Tuning a nanobody against a Brevibacillus helix-turn-helix protein

The target is an HTH cro/C1-type domain-containing protein from Brevibacillus, or possibly one domain of it. The site is mostly helical and mixes hydrophobic side chains with charges of both signs.

Target sequence: MANIGYARQQIGLYLKHFRINSMQPSVRTQVALGIALGIDQKRVSNIECGYDEPSIKTAAKWCEITGWYEGWDMLTHMYRLDPFSLAPVDPVLNQDVSDAILNLKKQLIEVEEAIGALEKEEPKLKRMELKGVRPMSMSMQNHQKQLIDLIPAVKTLFYSLQRSGRANMGELGSMWNNEAFREYVAMPKVEDLKTNMAL

Starting nanobody: QVQLQESGGGLVQPGGSLRLSCTASESISSLYSVGWYRQISGKERELVARIKPSNGSIDYSDSVKGRFTITRDNTKNTVYLQMNSLKRGDTAVYYCNAGDIYKYRIKDIWGQGTQVTVSS

Here is the predicted structure of the unmutated complex.
Amino acid sequence: MANIGYARQQIGLYLKHFRINSMQPSVRTQVALGIALGIDQKRVSNIECGYDEPSIKTAAKWCEITGWYEGWDMLTHMYRLDPFSLAPVDPVLNQDVSDAILNLKKQLIEVEEAIGALEKEEPKLKRMELKGVRPMSMSMQNHQKQLIDLIPAVKTLFYSLQRSGRANMGELGSMWNNEAFREYVAMPKVEDLKTNMAL
Amino acid sequence: QVQLQESGGGLVQPGGSLRLSCTASESISSLYSVGWYRQISGKERELVARIKPSNGSIDYSDSVKGRFTITRDNTKNTVYLQMNSLKRGDTAVYYCNAGDIYKYRIKDIWGQGTQVTVSS
Repeated sequence: MANIGYARQQIGLYLKHFRINSMQPSVRTQVALGIALGIDQKRVSNIECGYDEPSIKTAAKWCEITGWYEGWDMLTHMYRLDPFSLAPVDPVLNQDVSDAILNLKKQLIEVEEAIGALEKEEPKLKRMELKGVRPMSMSMQNHQKQLIDLIPAVKTLFYSLQRSGRANMGELGSMWNNEAFREYVAMPKVEDLKTNMAL
Repeated sequence: QVQLQESGGGLVQPGGSLRLSCTASESISSLYSVGWYRQISGKERELVARIKPSNGSIDYSDSVKGRFTITRDNTKNTVYLQMNSLKRGDTAVYYCNAGDIYKYRIKDIWGQGTQVTVSS
């Protein structure tokens, strides 16, 4: 059974924690956060107390405004919004950009080893697939796990860069998207979809 | 796992000086932190001085500020503790300590310790 590490009914308690401990003092009150979210203070209070469930959009904006980007990973995890739905790294463990850099550097060593192992295994797995045998092994799963570790390590670095004013993830996302469309890397727009591979 | 080797302890008179050395088996710049703790007989181990190599910040305990200086030599993978104006209360076993970060957690690594005795 895939595990969910948090009760969804308690999301208001996490959102309250993010407000109170925001690096932006100007949004630490319910009134001020409500203004930034476009909802009144009573709605903010009701969400925090668990009387109202926030929409995913409202909860995501809350995390952005308070600077607790790990909350987006919590939402993804609680609602299974991607195939991994990884639990968020504790923001307390991500207080310094230099710590995040060092952590990522240490993990890249294991990631490079895992890539090499996966590359070596691929011909064997292809032969298994062609024989109708399930192309899996325990050692392959361990190397796949090592690759997954890179996802939160890279995210953790950008959250710390953003909180410290060293990066803007929205601007970086726009730069990446603009290049991806220009270079035909992005999924084609609807009018350019090719019918023979859409199934 | 990084390994740590201390040297430089000994007997000294009050007001004297000693320099402790700690050599790491790996690059100092790859460590989260490196420094010195001490254990005065009958007391818990306490921080003396610590460097965070990534940004160069240094912490000293209040009891040694102005008297002790921590420095490093990256080419020798060595950290030094210069101890000046030594007092009888500085008598302790001094331990080199390194913090090694792995998957968000910091693991403490300890040297064997070196005895410093301040006595007339």

All structures and binding effects here are computed predictions, not measurements. Numbering runs sequentially along each chain rather than by an antibody scheme, and residues are the nanobody's unless marked as the target's.

Initially, S30 and Y32 in CDR1, K52 and S54 in CDR2, and D100 through R105 in CDR3 meet the target. Each trial alters the parent sequence, the best design so far, and only improvements are carried forward.

Is Y102D+Y104R tolerated without loss of affinity? In CDR3, Y102 hydrogen-bonds to target E110, while Y104 nestles against target V89, L93, N103 and T156.

Result: No, predicted affinity falls sharply, and no reliable pose emerges. Aspartate may repel target E110, and arginine probably suits the partly hydrophobic patch poorly.

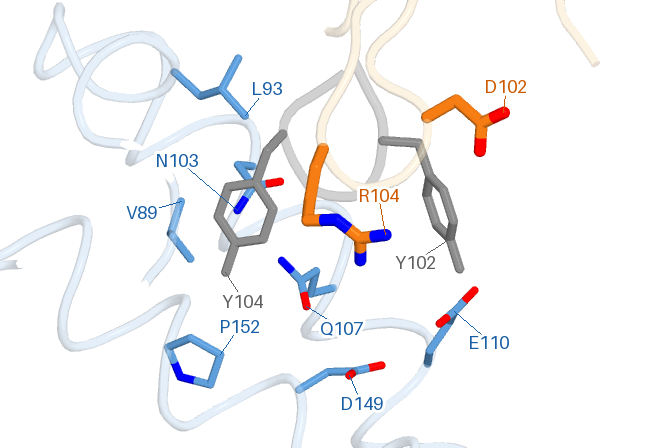
Y102D+Y104R overlaid on the parent pose near target L93 and E110, with old side chains gray, new ones orange and target residues blue. Throughout, dashed lines are the polar contacts of just the one model drawn; the description keeps to bonds found in a majority of the models.

If Y32E+I101F+K103N were the only difference from the parent sequence, would binding remain the same? Y32 rests on target D99, I101 touches target L102 and N103, and K103 forms a salt bridge with target D149.

Result: No, it is predicted to decrease. The pose is uncertain, but placing an acid beside target D99 and removing a salt bridge could both hurt.

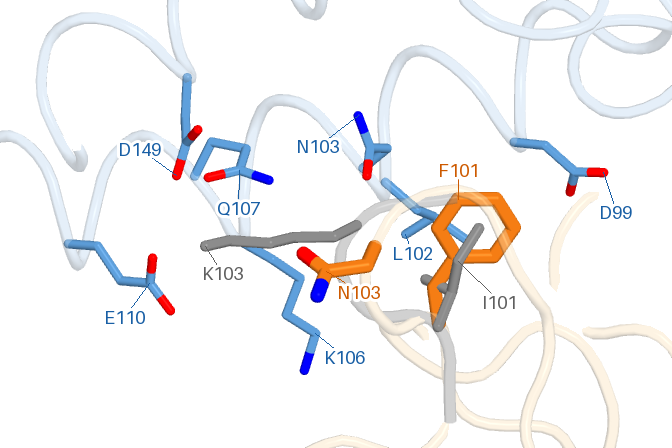
I101F and K103N near target L102, N103 and D149.

Does S30T+Y104E strengthen or weaken the complex? S30 makes a backbone hydrogen bond to target K106, and Y104, besides packing, hydrogen-bonds to the backbone of target A153.

Result: It weakens the modelled complex, leaving its geometry unclear. Threonine is a mild change, so a charge replacing the aromatic ring is the likelier cause.

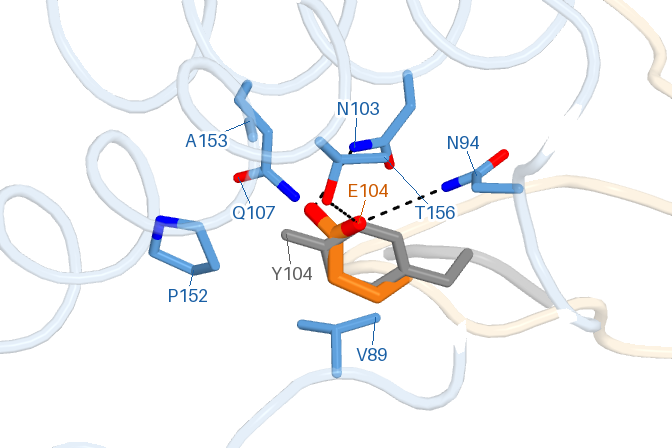
Y104E near target V89, A153 and T156.

Is S30W+S54L+I101L tolerated without loss of affinity? S30 and S54 hydrogen-bond to target K106 and S98 respectively, and I101 lies against target L102 and N103.

Result: Yes, and predicted affinity even improves, making this the parent sequence. W30 keeps the backbone bond and covers target K105, K106 and I109, L54 meets target S98 and I101, and L101 adds a backbone bond to target K106. Elsewhere, N55 gains a hydrogen bond to target S98, and K103 a salt bridge to target E110. Broader hydrophobic contact plausibly helps, though no single substitution can be credited.

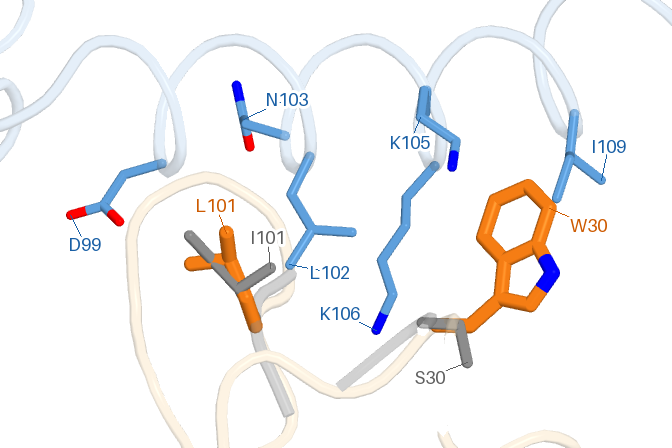
S30W and I101L near target L102, K105, K106 and I109.

Would binding remain the same with only L101I+K103R changed? L101 touches target L102 and N103, while K103 pairs with target E110 and D149, close to target K145.

Result: No, it is expected to decrease. There is no dependable pose, but since hydrophobicity and charge are preserved, side-chain shape may matter.

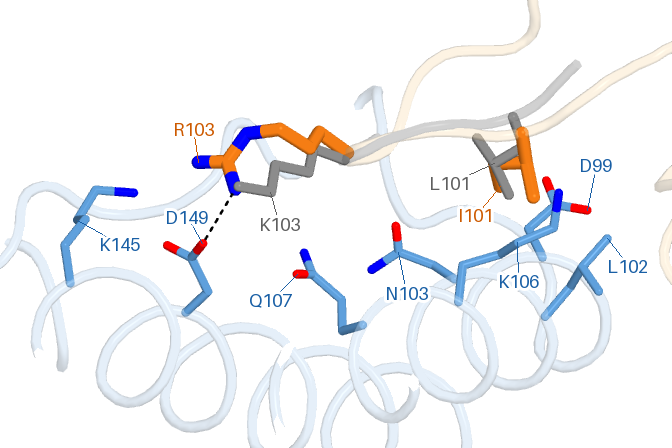
L101I+K103R near target L102, K145 and D149.

Does L31V+Y104P strengthen or weaken the complex? L31 in CDR1 only grazes target L102, whereas Y104 packs broadly and makes a backbone hydrogen bond to target N103.

Result: It greatly weakens the predicted complex, with no clear placement. Proline lacks both the aromatic ring and a backbone NH, and may distort CDR3.

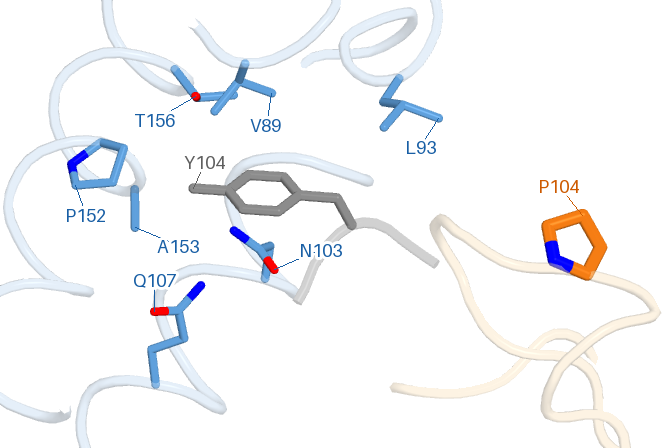
Y104P overlaid on the parent pose near target L93 and N103.

Is W30N+Y104F tolerated without loss of affinity? W30 covers target K105, K106 and I109, and Y104 hydrogen-bonds to target A153.

Result: No, computed affinity drops. N30 hydrogen-bonds to target K105 but gives up the packing. F104 stays in its patch, adding contact with target N94 and P152 while losing the bond to target A153. Either loss could outweigh the gains.

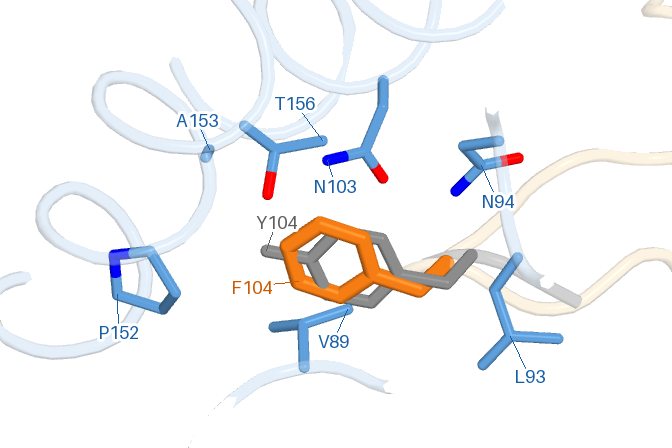
Y104F near target N94, P152 and A153.

If W30I+Y32I+R105F were the only difference, would binding hold steady? W30 reaches target I109 and nearby lysines, Y32 touches target D99 and L102, and R105 leans on target L93.

Result: No, predicted binding decreases steeply. Without a trustworthy pose, removing two large rings from CDR1 is only a possible explanation.

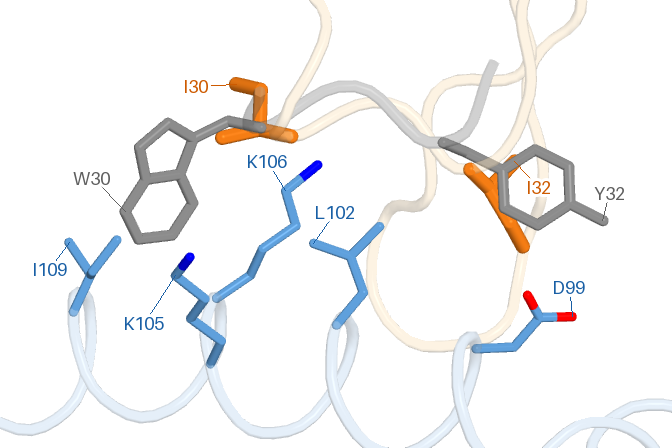
W30I and Y32I near target D99, K106 and I109.

Does W30S+L101I strengthen or weaken the complex? These substitutions restore starting residues where W30 and L101 lie along the target helix from D99 to I109.

Result: It weakens the modelled complex. S30 merely brushes target L102 and K106, I101 still packs but lacks the backbone bond to target K106, and K52 loses its salt bridge to target D99. This suggests that W30, L101 or both contributed to the earlier gain.

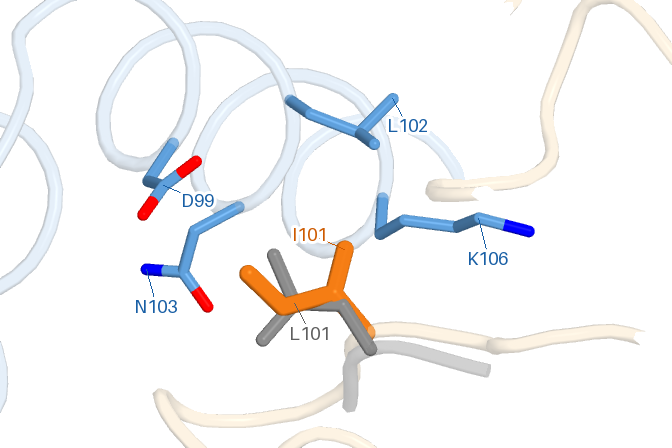
L101I near target D99, L102, N103 and K106.

Is Y32M+N55P tolerated without loss of affinity? Y32 sits against target D99 and L102, and N55 in CDR2 hydrogen-bonds to target S98.

Result: Yes, predicted affinity even rises, and both join the parent sequence. M32 retains contact with target D99, while P55 hardly reaches target S98. L101 now also touches target D99, and Y104 target N94. These contacts do not clearly explain the gain, though proline may stiffen CDR2.

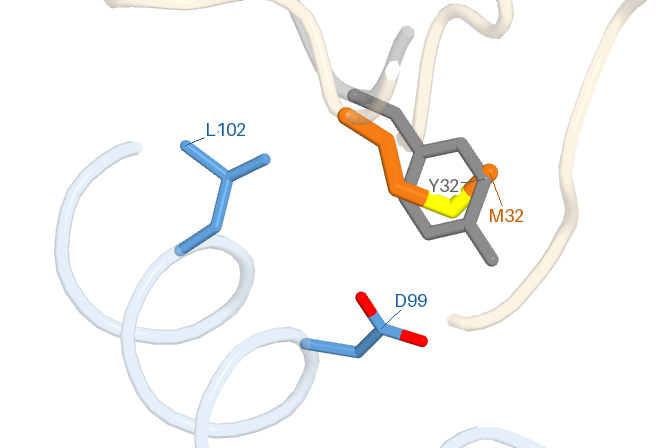
Y32M near target D99 and L102.

Would binding remain the same with only S29Y+L31Y+Y102R changed? S29 in CDR1 has no consistent contact, L31 skims target L102, and Y102 rests on and hydrogen-bonds to target E110.

Result: No, it is predicted to fall greatly, and the pose is unresolved. Arginine's charge should suit target E110, so perhaps the lost ring matters, or two tyrosines crowd CDR1.

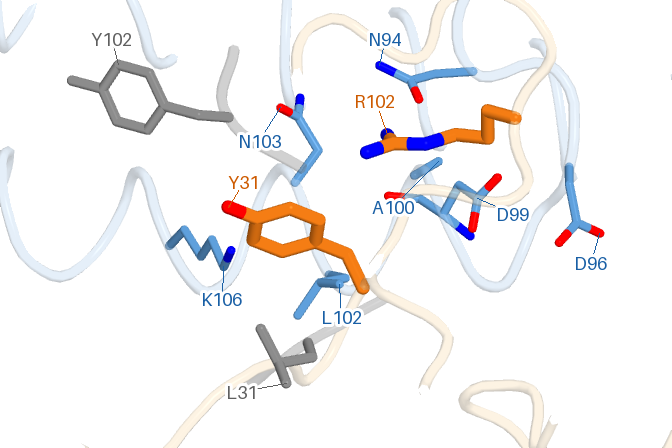
L31Y and Y102R overlaid on the parent pose near target L102 and K106.

Does S29V+L54R+L101I strengthen or weaken the complex? S29 has no steady partner, L54 touches target S98 and I101, and L101 contacts target D99, L102 and N103.

Result: It weakens the predicted complex severely, with no convincing pose. Arginine may sit badly against hydrophobic target I101, and the nanobody's L101I again accompanies a loss.

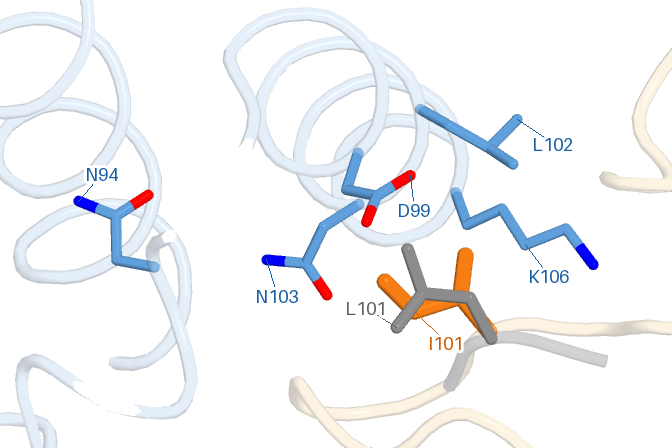
L101I near target D99, L102 and N103.

Is S29L+M32R+R105L tolerated without loss of affinity? S29 makes no lasting contact, M32 lies on target D99, and R105 on target L93.

Result: Yes, computed affinity even improves, and all three enter the parent sequence. R32 forms a salt bridge with target D99, although K52 loses its bridges to target D96 and D99. L105 keeps contact with target L93, and L29 lightly touches target L102 and K105. The new charge pair and the leucine pairing are both plausible contributors.

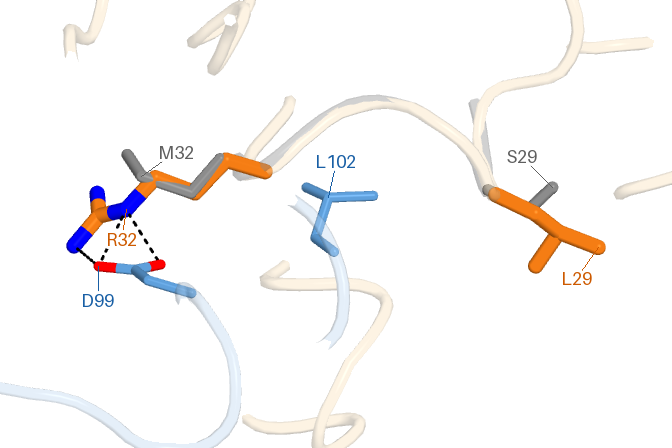
S29L and M32R near target D99 and L102.

If L31F+R32L+L54M were the only difference, would binding remain the same? L31 grazes target L102, R32 pairs with target D99, and L54 meets target S98 and I101.

Result: No, predicted binding drops sharply. F31 and M54 keep their predecessors' contacts, but L32 only brushes target D99 and L102, making the missing salt bridge the leading suspect.

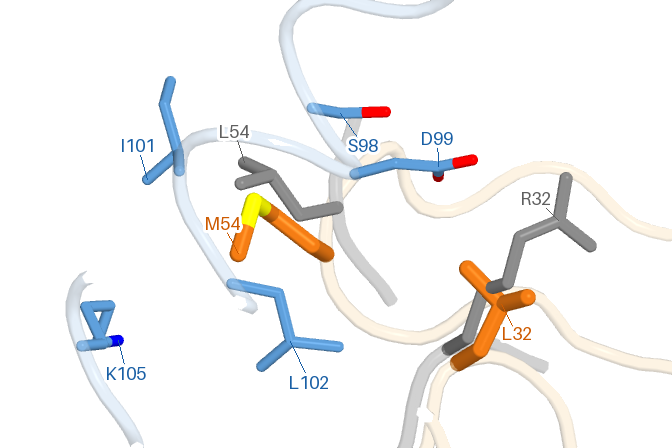
R32L and L54M near target S98, D99 and I101.

Does L54T+K103H+Y104H strengthen or weaken the complex? L54 touches target I101, K103 pairs with target D149, and Y104 occupies the patch around target V89 and L93.

Result: It greatly weakens the modelled complex. The new contacts are uncertain, but smaller, more polar side chains at 54 and 104 probably pack less well, and mostly neutral histidine is a poor partner for target D149.

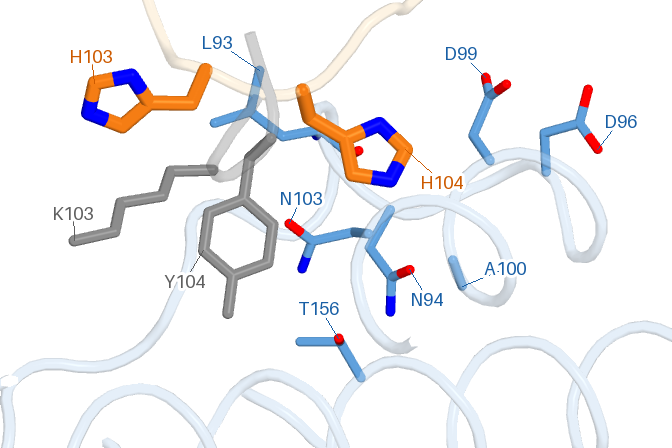
K103H and Y104H near target L93, N103 and T156.

Is R32H+L54Y tolerated without loss of affinity? R32 bridges to target D99, and L54 rests on target S98 and I101.

Result: No, much predicted affinity is lost. H32 offers target D99 a hydrogen bond instead of a salt bridge, while Y54 keeps leucine's partners. The lost charge seems the likelier cause, though tyrosine's bulk may contribute.

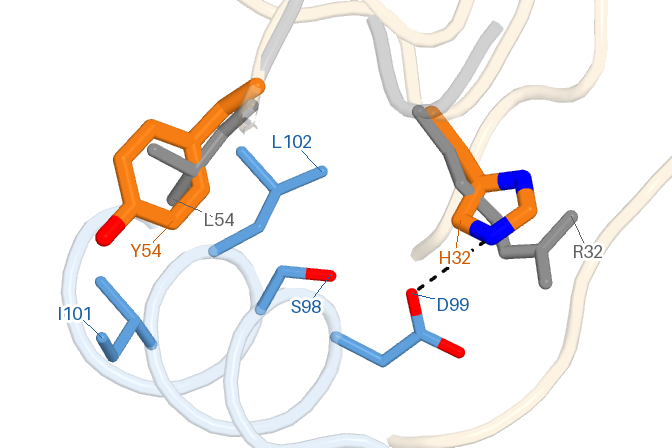
R32H+L54Y near target S98, D99 and I101.

Would binding hold steady with only R32L+Y104K changed? R32 pairs with target D99, and Y104 lies against target V89, L93, N103 and T156.

Result: No, a large decrease is predicted, without a reliable pose. Removing a salt bridge and an aromatic ring probably undermines two parts of the interface at once.

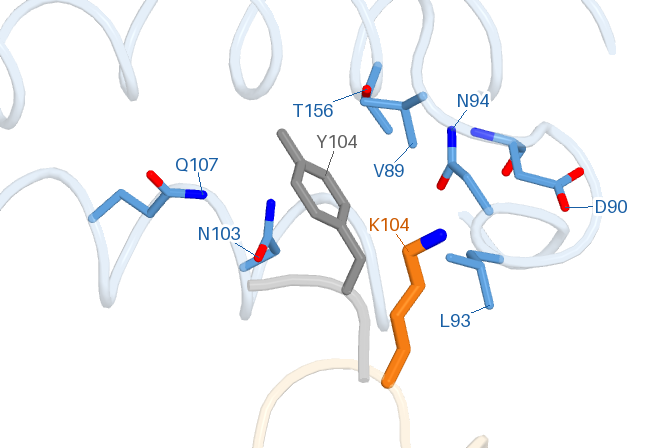
Y104K overlaid on the parent pose near target V89, L93 and T156.

Does W30Q+L101V+Y104T strengthen or weaken the complex? W30 packs around target I109, L101 around target L102, and Y104 around target L93.

Result: It weakens the computed complex severely, and placement is uncertain. All three side chains shrink, likely leaving less hydrophobic surface buried.

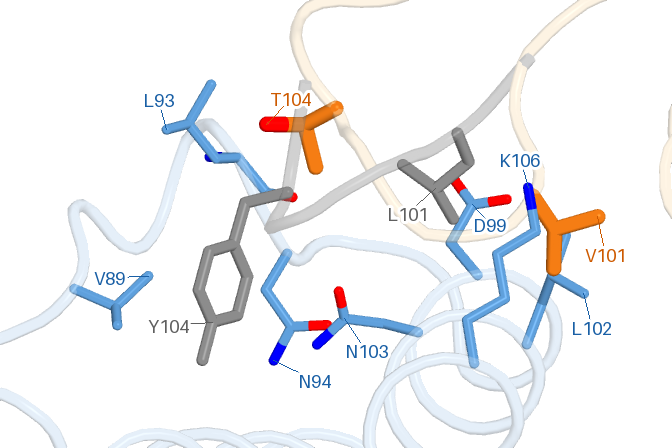
L101V and Y104T overlaid on the parent pose near target L93, L102 and N103.

The best design carries S29L+S30W+Y32R+S54L+N55P+I101L+R105L. It is predicted to bind far better than the start, with moderate confidence in its modelled interface.

Final nanobody: QVQLQESGGGLVQPGGSLRLSCTASESILWLRSVGWYRQISGKERELVARIKPLPGSIDYSDSVKGRFTITRDNTKNTVYLQMNSLKRGDTAVYYCNAGDLYKYLIKDIWGQGTQVTVSS

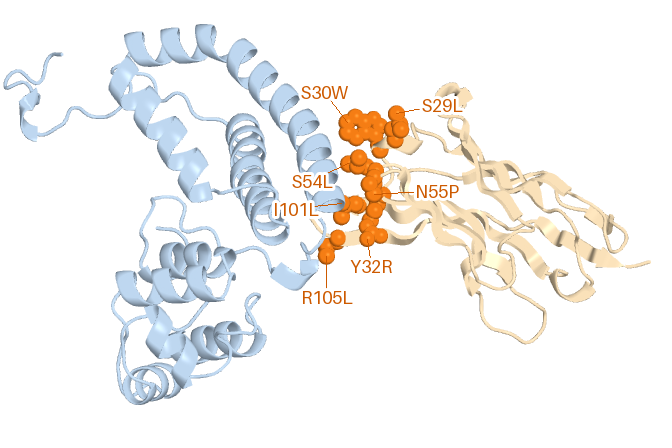
The final complex, with the target pale blue, the nanobody pale orange and side chains that differ from the start as orange spheres.

The predictions favor a binder that packs along the target's helix, with tryptophan at 30 over target K105, K106 and I109, leucine at 54 against target I101, and leucine at 101 against target L102 and N103. In the neighbouring patch, they favor tyrosine at 104, which both packs and hydrogen-bonds to target A153, and accept leucine at 105 beside target L93. Polar partners complete the interface: R32 for target D99, D100 for target K106, Y102 for target E110 and K103 for target D149.

The predictions disfavor shrinking W30, β-branched residues at 101, removing the charge of R32, and replacing L54, Y102, K103 or Y104. Because every trial combines substitutions, each of these single-position preferences remains an inference.